Point mutations in an antibody Fv modelled against an anti-sigma factor antagonist

The target is an anti-sigma factor antagonist from Micromonosporaceae, possibly a single domain of the protein.

Target sequence: MTSINGRWSHRICRDGATATVALSGELDMTADPALTALLTAELDHPGTEEVRADLHAVTFIDSWTISTLVRTYRAAHAGGRRFVVTQPHGHVRRVLDVAGVLATLTAPPA

Starting Fv, with VH and VL each numbered sequentially: VH: EVQLVQSGAEVKKPGASVKVSCKASGYTFLDFGMHWVRQAPGQGLEWMGRINIFLANTNYAQKFQGRVTMTRDTSISTAYMELSRLRSDDTAVYYCARDMLPYWGQGTLVTVSS VL: QSVLTQPPSVSEAPRQRVTISCSGSSSNTGGYSFHWYQQLPGKAPKLLIYYNNRRLAGVSDRFSGSKSGTSASLAISGLQSEDEADYYCAASEYGGIYVVFGGGTKLTVL

A model of the two together, with the target as the first chain:
């Protein structure tokens, strides 16, 4: 479990071709560039076909972090890999829904 | 460098529509949403709405529901705001501003007069 | 809908300190992030402070922001004549998908 600026942390669990990045805390623009680098590194990990950003323990998200998730989604799918957001809830789920990205980012694999 | 360059000033009659453009450069257009904000002469800033550039969905301020349409053309990195059924109190400078609002266009004056 | 109330004007002598208040509706704005903009005559607004107290890169440390409950304050120390401008608070809703602006405050340096 790693805290980068004291406002958020992450933990990585790998199972076969799936890497789950469990995120915790408050994600805003100060999470970058570290958050982008983290997600990109997991997408580029040899043998990875899918990266999951698990938001179960995330309590805040803003439009900058939504941009980071969207950019990661686009990069993954352009490279033939999958990126999906899992377990958004409460306020975070509502923000993703209001922003109009919830269905796209949480969609199951095609 | 991030730049947002808007279309030129417009003069319209009441009942007409206006469509203001905002061409973005210096960043990946699909990555960020675009806000529209207006300012009537001598008045404060008034948020109108936001478009998600990637998915094209919109969120409008209640005051403008039914009169405003925000669109984009991703092939030319350009966002648009159209306001219909114009009236004299729609006279304002209209701004585009990128998500988190650190970058603003130069503004477009729309004058509505009979 | 949320309403942000600012004094119409404030004034203070050069080299002194001024604060500009921003008051939201009691129940709805307690969870908001507040941002501050400077607008010089004939210019687009310029972001100074975001997320209550964070200065944008390049903004003088004479500018500071704070939040207490549903209210926010912008403080400007060491006042200079070039600080004369209109100042707007803004509140973000749903991580910045919706924005509300205050009515603005005209600062005069006497």
């Amino acid at each position: 479990m790693t805290s980068i600026n004291g406002r958020w942390s992450h933990r990585i669990c790998r199972d076969g071709a799936t890497a789950t990045v469990a995120l915790s805390g408050e994600l805003d623009m100060t999470a970058d560039p570290a958050l982008t680098a983290l997600l990109t590194a997991e997408l580029d990990h040899p043998g990875t076909e899918e990266v999951r950003a698990d938001l179960h323990a995330v309590t805040f998200i803003d439009s900058w972090t939504i941009s980071t998730l969207v950019r990661t989604y686009r990069a993954a799918h352009a490279g033939g890999r999958r990126f999906v957001v899992t377990q958004p809830h409460g306020h975070v789920r509502r923000v993703l829904d209001v922003a109009g990205v919830l269905a796209t980012l949480t969609a199951p694999p095609a | 460098e991030v730049q947002l360059v808007q279309s030129g000033a417009e003069v319209k009659k009441p009942g007409a529509s206006v469509k203001v453009s905002c061409k973005a450069s210096g960043y990946t257009f699909l990555d960020f949403g675009m806000h529209w904000v207006r300012q009537a002469p001598g008045q404060g800033l008034e948020w109108m709405g936001r478009i998600n550039i990637f998915l094209a969905n919109t969120n409008y301020a209640q005051k403008f529901q039914g009169r405003v349409t925000m669109t984009r053309d991703t092939s030319i990195s350009t966002a648009y705001m159209e306001l219909s059924r114009l009236r004299s109190d729609d006279t304002a400078v209209y701004y585009c501003a990128r998500d988190m609002l650190p970058y603003w266009g130069q503004g477009t004056l729309v004058t509505v007069s009979s | 809908q949320s309403v942000l109330t600012q004094p119409p004007s404030v004034s203070e002598a050069p080299r002194q300190r001024v604060t500009i208040s921003c008051s939201g509706s009691s129940s709805n704005t307690g969870g908001y992030s507040f941002h501050w903009y400077q607008q010089l005559p004939g210019k687009a607004p310029k972001l100074l402070i975001y997320y209550n107290n964070r200065r944008l890169a390049g903004v003088s440390d004479r500018f500071s922001g704070s939040k207490s409950g549903t209210s926010a304050s912008l403080a400007i120390s060491g006042l200079q004549s070039e600080d004369e401008a209109d100042y707007y608070c803004a509140a973000s809703e749903y991580g910045g998908i919706y924005v509300v602006f205050g009515g603005g405050t005209k600062l005069t340096v006497l």

All structures and binding changes described here are computational predictions, not laboratory measurements.

VL R54E, in CDR-L2, leaves predicted binding unchanged. The arginine forms a salt bridge with target D28 but also lies near the like-charged target R7. Glutamate makes no lasting contact, while VH M100 picks up target M29. Losing an attraction and a repulsion together may roughly cancel, and the starting Fv remains the working design.

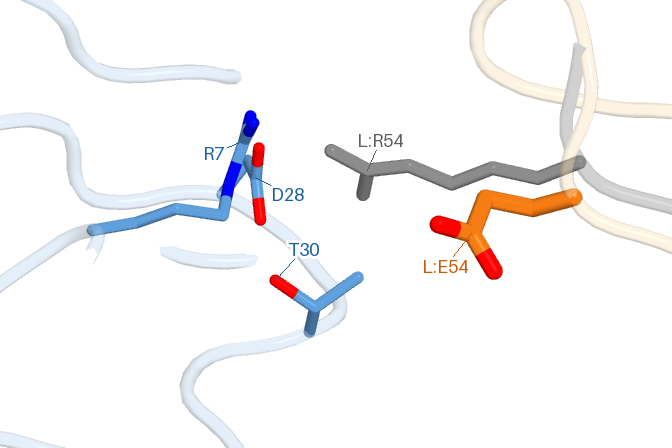
VL R54E beside target R7, D28 and T30, with the old side chain in gray, the new one in orange and target residues in blue. These views use one predicted model apiece and draw its polar contacts as dashes; the discussion ignores those that don't recur across predictions.

According to the prediction, the VH F32I variant binds no differently from the working design. In CDR-H1, the phenylalanine rests against target W64 and S67, and isoleucine retains only W64. The ring appears dispensable, but the mutation offers no gain and is not kept.

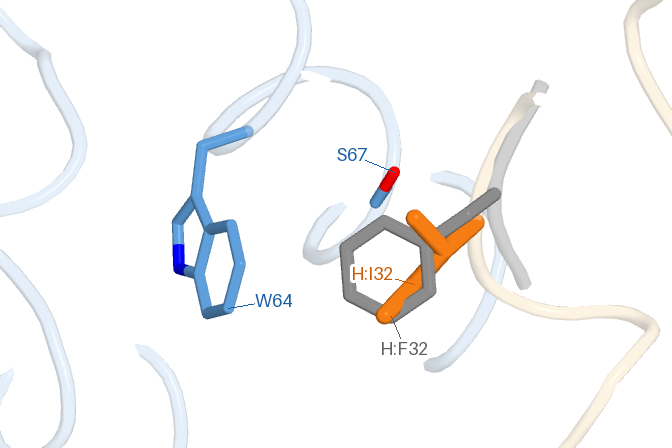
VH F32I with target W64 and S67.

VH F32D is predicted to be affinity-neutral. Aspartate gives up the packing against target W64 and S67 and hydrogen-bonds to S67 instead. Since both a hydrophobic and a charged replacement are tolerated, this position seems undemanding. Phenylalanine stays.

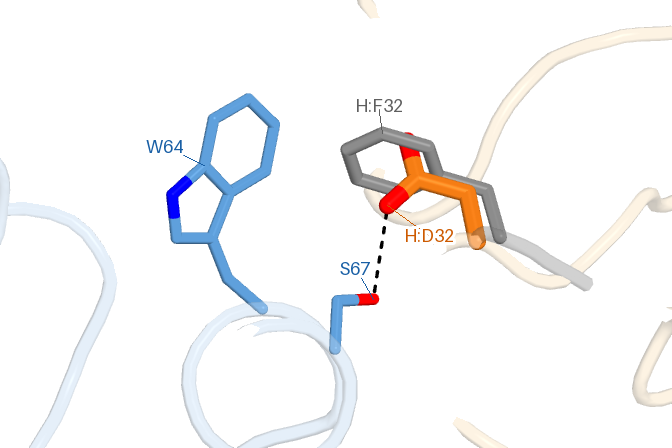
VH F32D with target W64 and S67.

Between VH R50K and the working design, the working design has a large advantage in predicted binding. This CDR-H2 arginine only grazes target A99, and lysine grazes target S63 instead. Elsewhere, VH D99 gains a hydrogen bond to S63 and VH F32 loses target S67. These modest shifts do not explain so large a loss from a mutation that preserves charge.

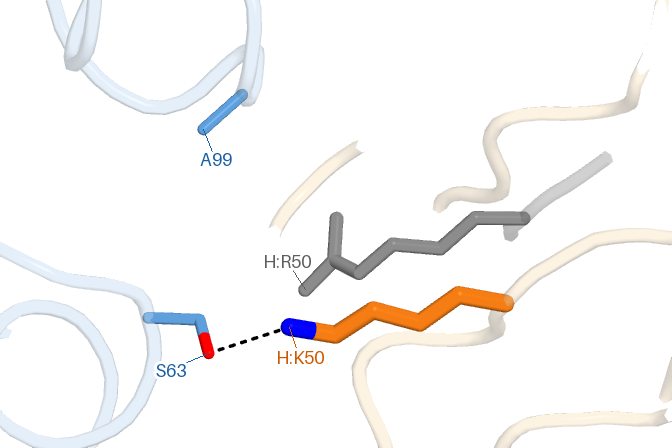
VH R50K with target S63 and A99.

VH F54M, in CDR-H2, weakens predicted binding. The phenylalanine lies against V70, Y73 and R74 on a target helix. Methionine keeps V70 and R74 but loses Y73, and VH F32 again loses target S67. A flexible chain probably covers this patch less well than a flat aromatic ring, which is retained.

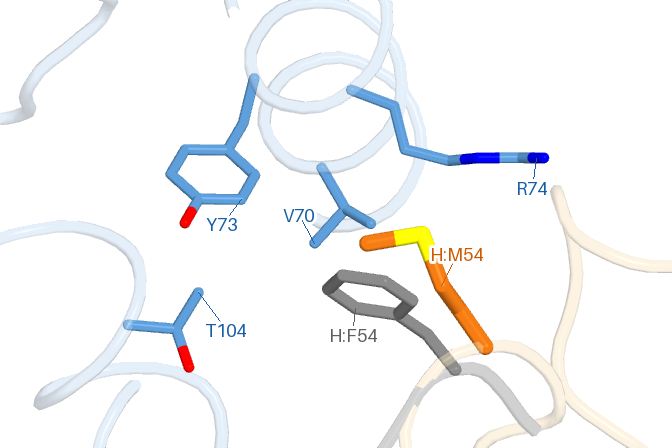
VH F54M with target V70, Y73, R74 and T104.

The VL Y51F variant is predicted to bind worse than the working design. This CDR-L2 tyrosine sits against the target loop residues D28, F60 and D62 and hydrogen-bonds to D62. Phenylalanine still reaches F60 and D62 but loses the hydrogen bond and the D28 contact. The only chemical difference is the hydroxyl, which appears to suit these acidic surroundings.

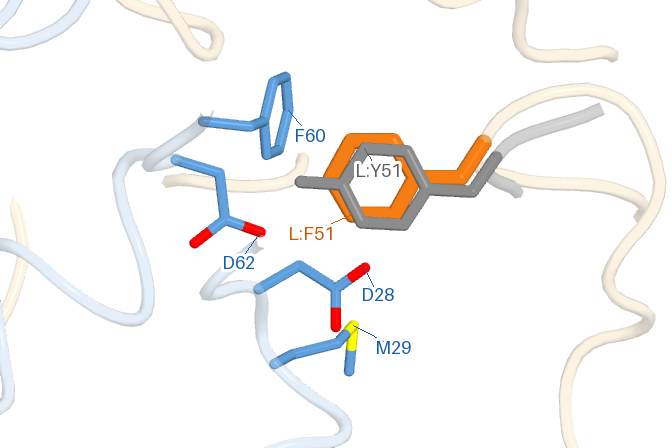
VL Y51F with target D28, M29, F60 and D62.

The prediction classes VH D31H as affinity-reducing. The CDR-H1 aspartate forms salt bridges with target R71 and R74. Histidine preserves the backbone hydrogen bond to target S67 and the packing against R71, but offers only a hydrogen bond to R74 in place of the salt bridges. A largely neutral side chain is probably a poorer partner for these arginines, and aspartate stays.

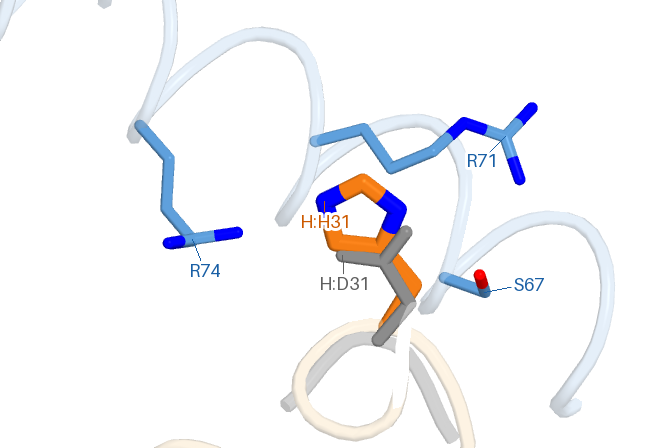
VH D31H with target S67, R71 and R74.

VH R98V ties with the working design in predicted binding. The CDR-H3 arginine brushes target W64, whereas valine has no persistent contact. The salt bridge between VL R54 and target D28 also disappears, again suggesting that little depends on it. The mutation is not adopted.

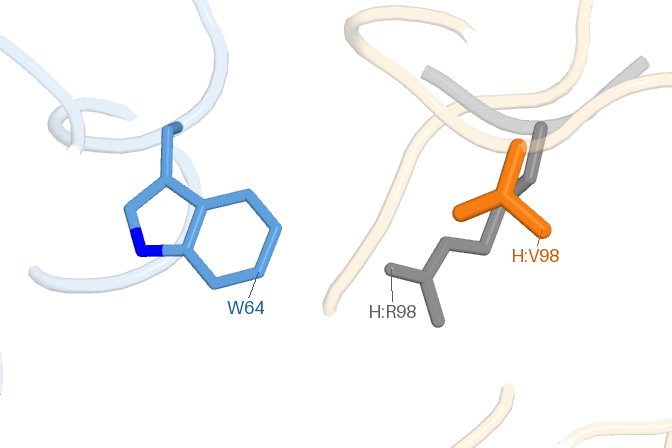
VH R98V with target W64.

VH R50I has no appreciable effect on predicted binding and is set aside. Isoleucine loses the arginine's marginal contact with target A99. As with lysine, VH D99 gains a hydrogen bond to target S63 and VH F32 loses target S67. Those shared changes therefore seem unlikely to account for the lysine result, and a positive charge does not appear necessary here.

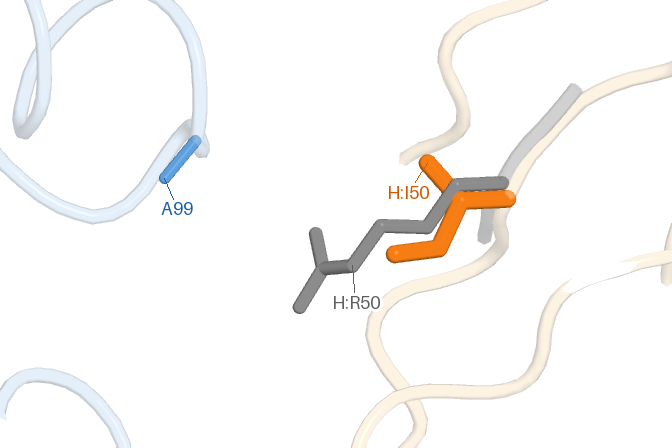
VH R50I with target A99.

According to the prediction, the VH P102V variant binds better than the working design. The CDR-H3 proline has no stable target contact, and valine only just reaches target M29. More happens elsewhere: VH M100 gains contact with M29, the framework residue VL Y50 with target T30, and VL R54 with target R7. Replacing the rigid proline may let the loop and neighbouring VL surface settle closer to the target. This variant becomes the working design.

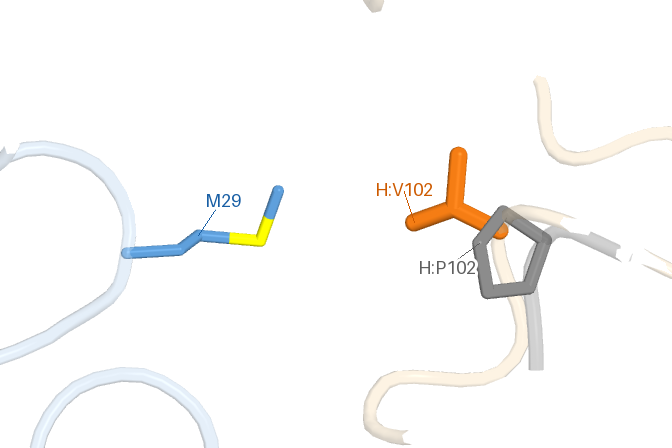
VH P102V with target M29.

VH F54S is predicted to be affinity-reducing. Serine exchanges the ring's packing against target V70, Y73 and R74 for a hydrogen bond to R74. VL Y94 gains target V95, while VL Y50 loses target T30. Together with the methionine result, this suggests that the patch favors a broad aromatic surface, so phenylalanine is kept.

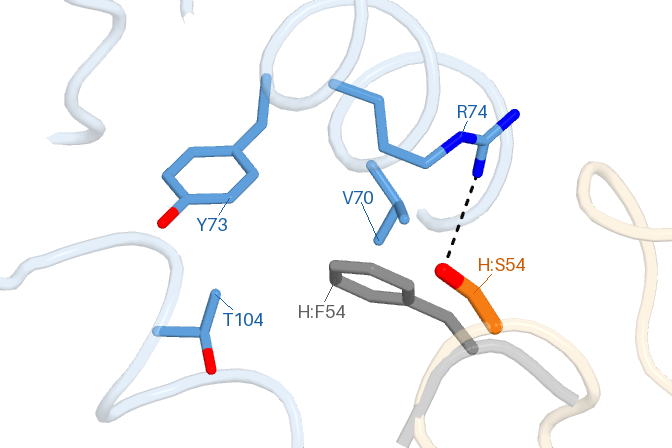
VH F54S with target V70, Y73, R74 and T104.

Comparing VH T28V with the working design gives a tie in predicted binding. Threonine and valine are similar in shape, and at this CDR-H1 position each makes only glancing contact with target R74. The hydroxyl seems to matter little at the rim of the interface, and threonine remains.

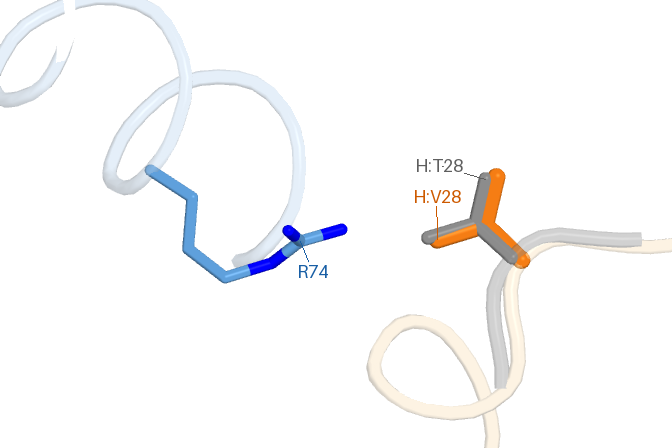
VH T28V with target R74.

VH N57H, in CDR-H2, strengthens predicted binding. Asparagine hydrogen-bonds to the backbone of target A99. Histidine bonds to the backbone of target V98 instead and also lies against target A99 and G100, where a helix gives way to a loop. The imidazole ring plausibly helps by covering these small residues while remaining able to hydrogen-bond. The mutation joins VH P102V in the working design.

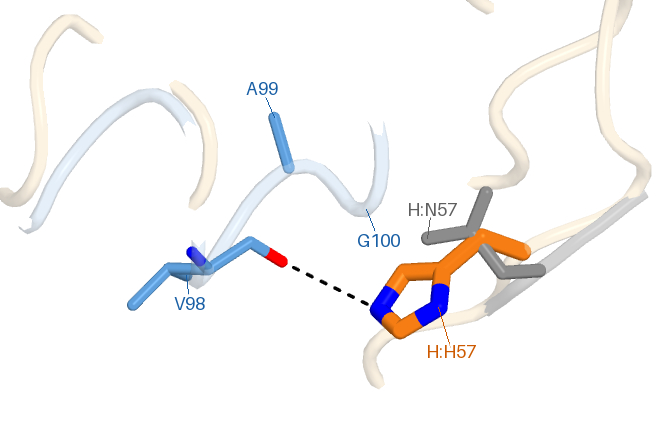
VH N57H with target V98, A99 and G100.

The VL G95L variant is predicted to bind far worse than the working design. This CDR-L3 glycine makes a backbone-to-backbone hydrogen bond with target S63. With leucine, the complex cannot be modelled reliably, so no new contacts can be assigned. The close approach may leave no room for a bulky side chain, or the loop may need a conformation that glycine adopts more easily. Glycine is retained.

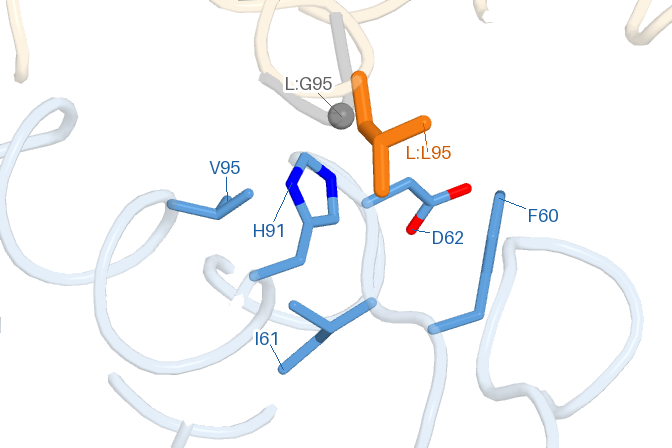
VL G95L with target F60, I61, D62, H91 and V95.

The prediction classes VL S33D as affinity-enhancing. The CDR-L1 serine has no consistent target contact, and aspartate merely skims target F60. No salt bridge or hydrogen bond to the target appears, so the contacts leave the gain unexplained. The mutation is carried into the working design.

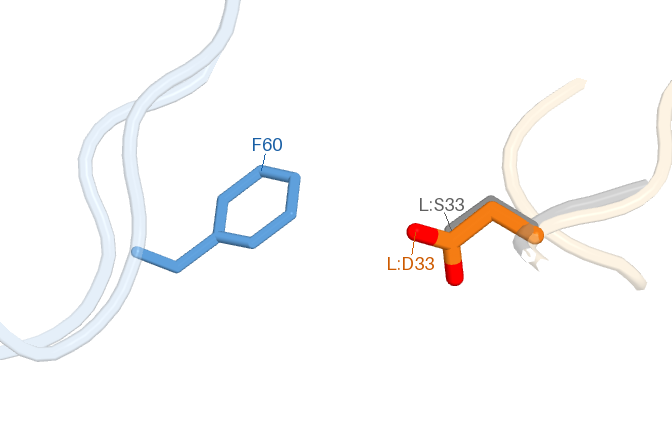
VL S33D with target F60.

VH V102Y and the working design are level in predicted binding. Tyrosine loses valine's light contact with target M29, and VL Y50 loses target T30, so neither contact seems essential. That both residues fare better than proline is consistent with the earlier gain coming from the loop's backbone. Valine stays.

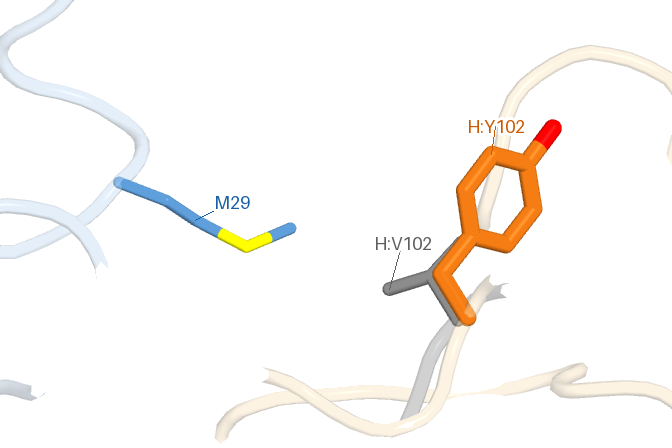
VH V102Y with target M29.

The best design overall carries VH P102V, VH N57H and VL S33D. It is predicted to bind far better than the starting Fv, and its interface is modelled with confidence.

Final Fv: VH: EVQLVQSGAEVKKPGASVKVSCKASGYTFLDFGMHWVRQAPGQGLEWMGRINIFLAHTNYAQKFQGRVTMTRDTSISTAYMELSRLRSDDTAVYYCARDMLVYWGQGTLVTVSS VL: QSVLTQPPSVSEAPRQRVTISCSGSSSNTGGYDFHWYQQLPGKAPKLLIYYNNRRLAGVSDRFSGSKSGTSASLAISGLQSEDEADYYCAASEYGGIYVVFGGGTKLTVL

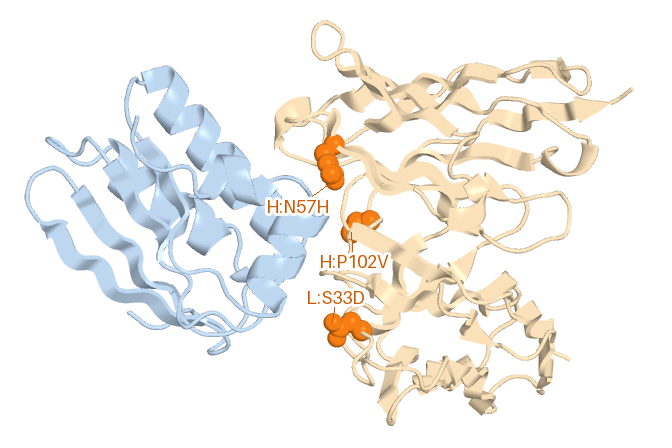
The final complex, with the target in pale blue, the Fv in pale orange and side chains that differ from the start as orange spheres.

Against the target helix bearing V70, R71, Y73 and R74, the predictions favor an acidic residue at VH 31 to pair with the arginines and an aromatic ring at VH 54. At target D62 they favor a ring with a hydroxyl, supplied by VL Y51, and at target S63 a close backbone approach by the glycine at VL 95. Over target A99 and G100 they prefer histidine to asparagine at VH 57. In the final model this histidine keeps its packing but not its hydrogen bond, while VH N52 and VH N59 bond to the backbones of target A99 and V98, respectively. Valine or tyrosine is preferred to proline at VH 102, and aspartate to serine at VL 33, although neither position makes much direct contact.

The modelled interface also includes hydrophobic contacts whose binder residues are not varied here: VH M100 with target M29 and W64, VH L55 with target V101, and VL Y94, I97 and Y98 with target V98. The mutations tried at VH 28, VH 32, VH 98 and VL 54 make little predicted difference. The predictions most strongly disfavor leucine at VL 95 and lysine at VH 50, and they also argue against giving up the charge at VH 31, the ring at VH 54 or the hydroxyl at VL 51.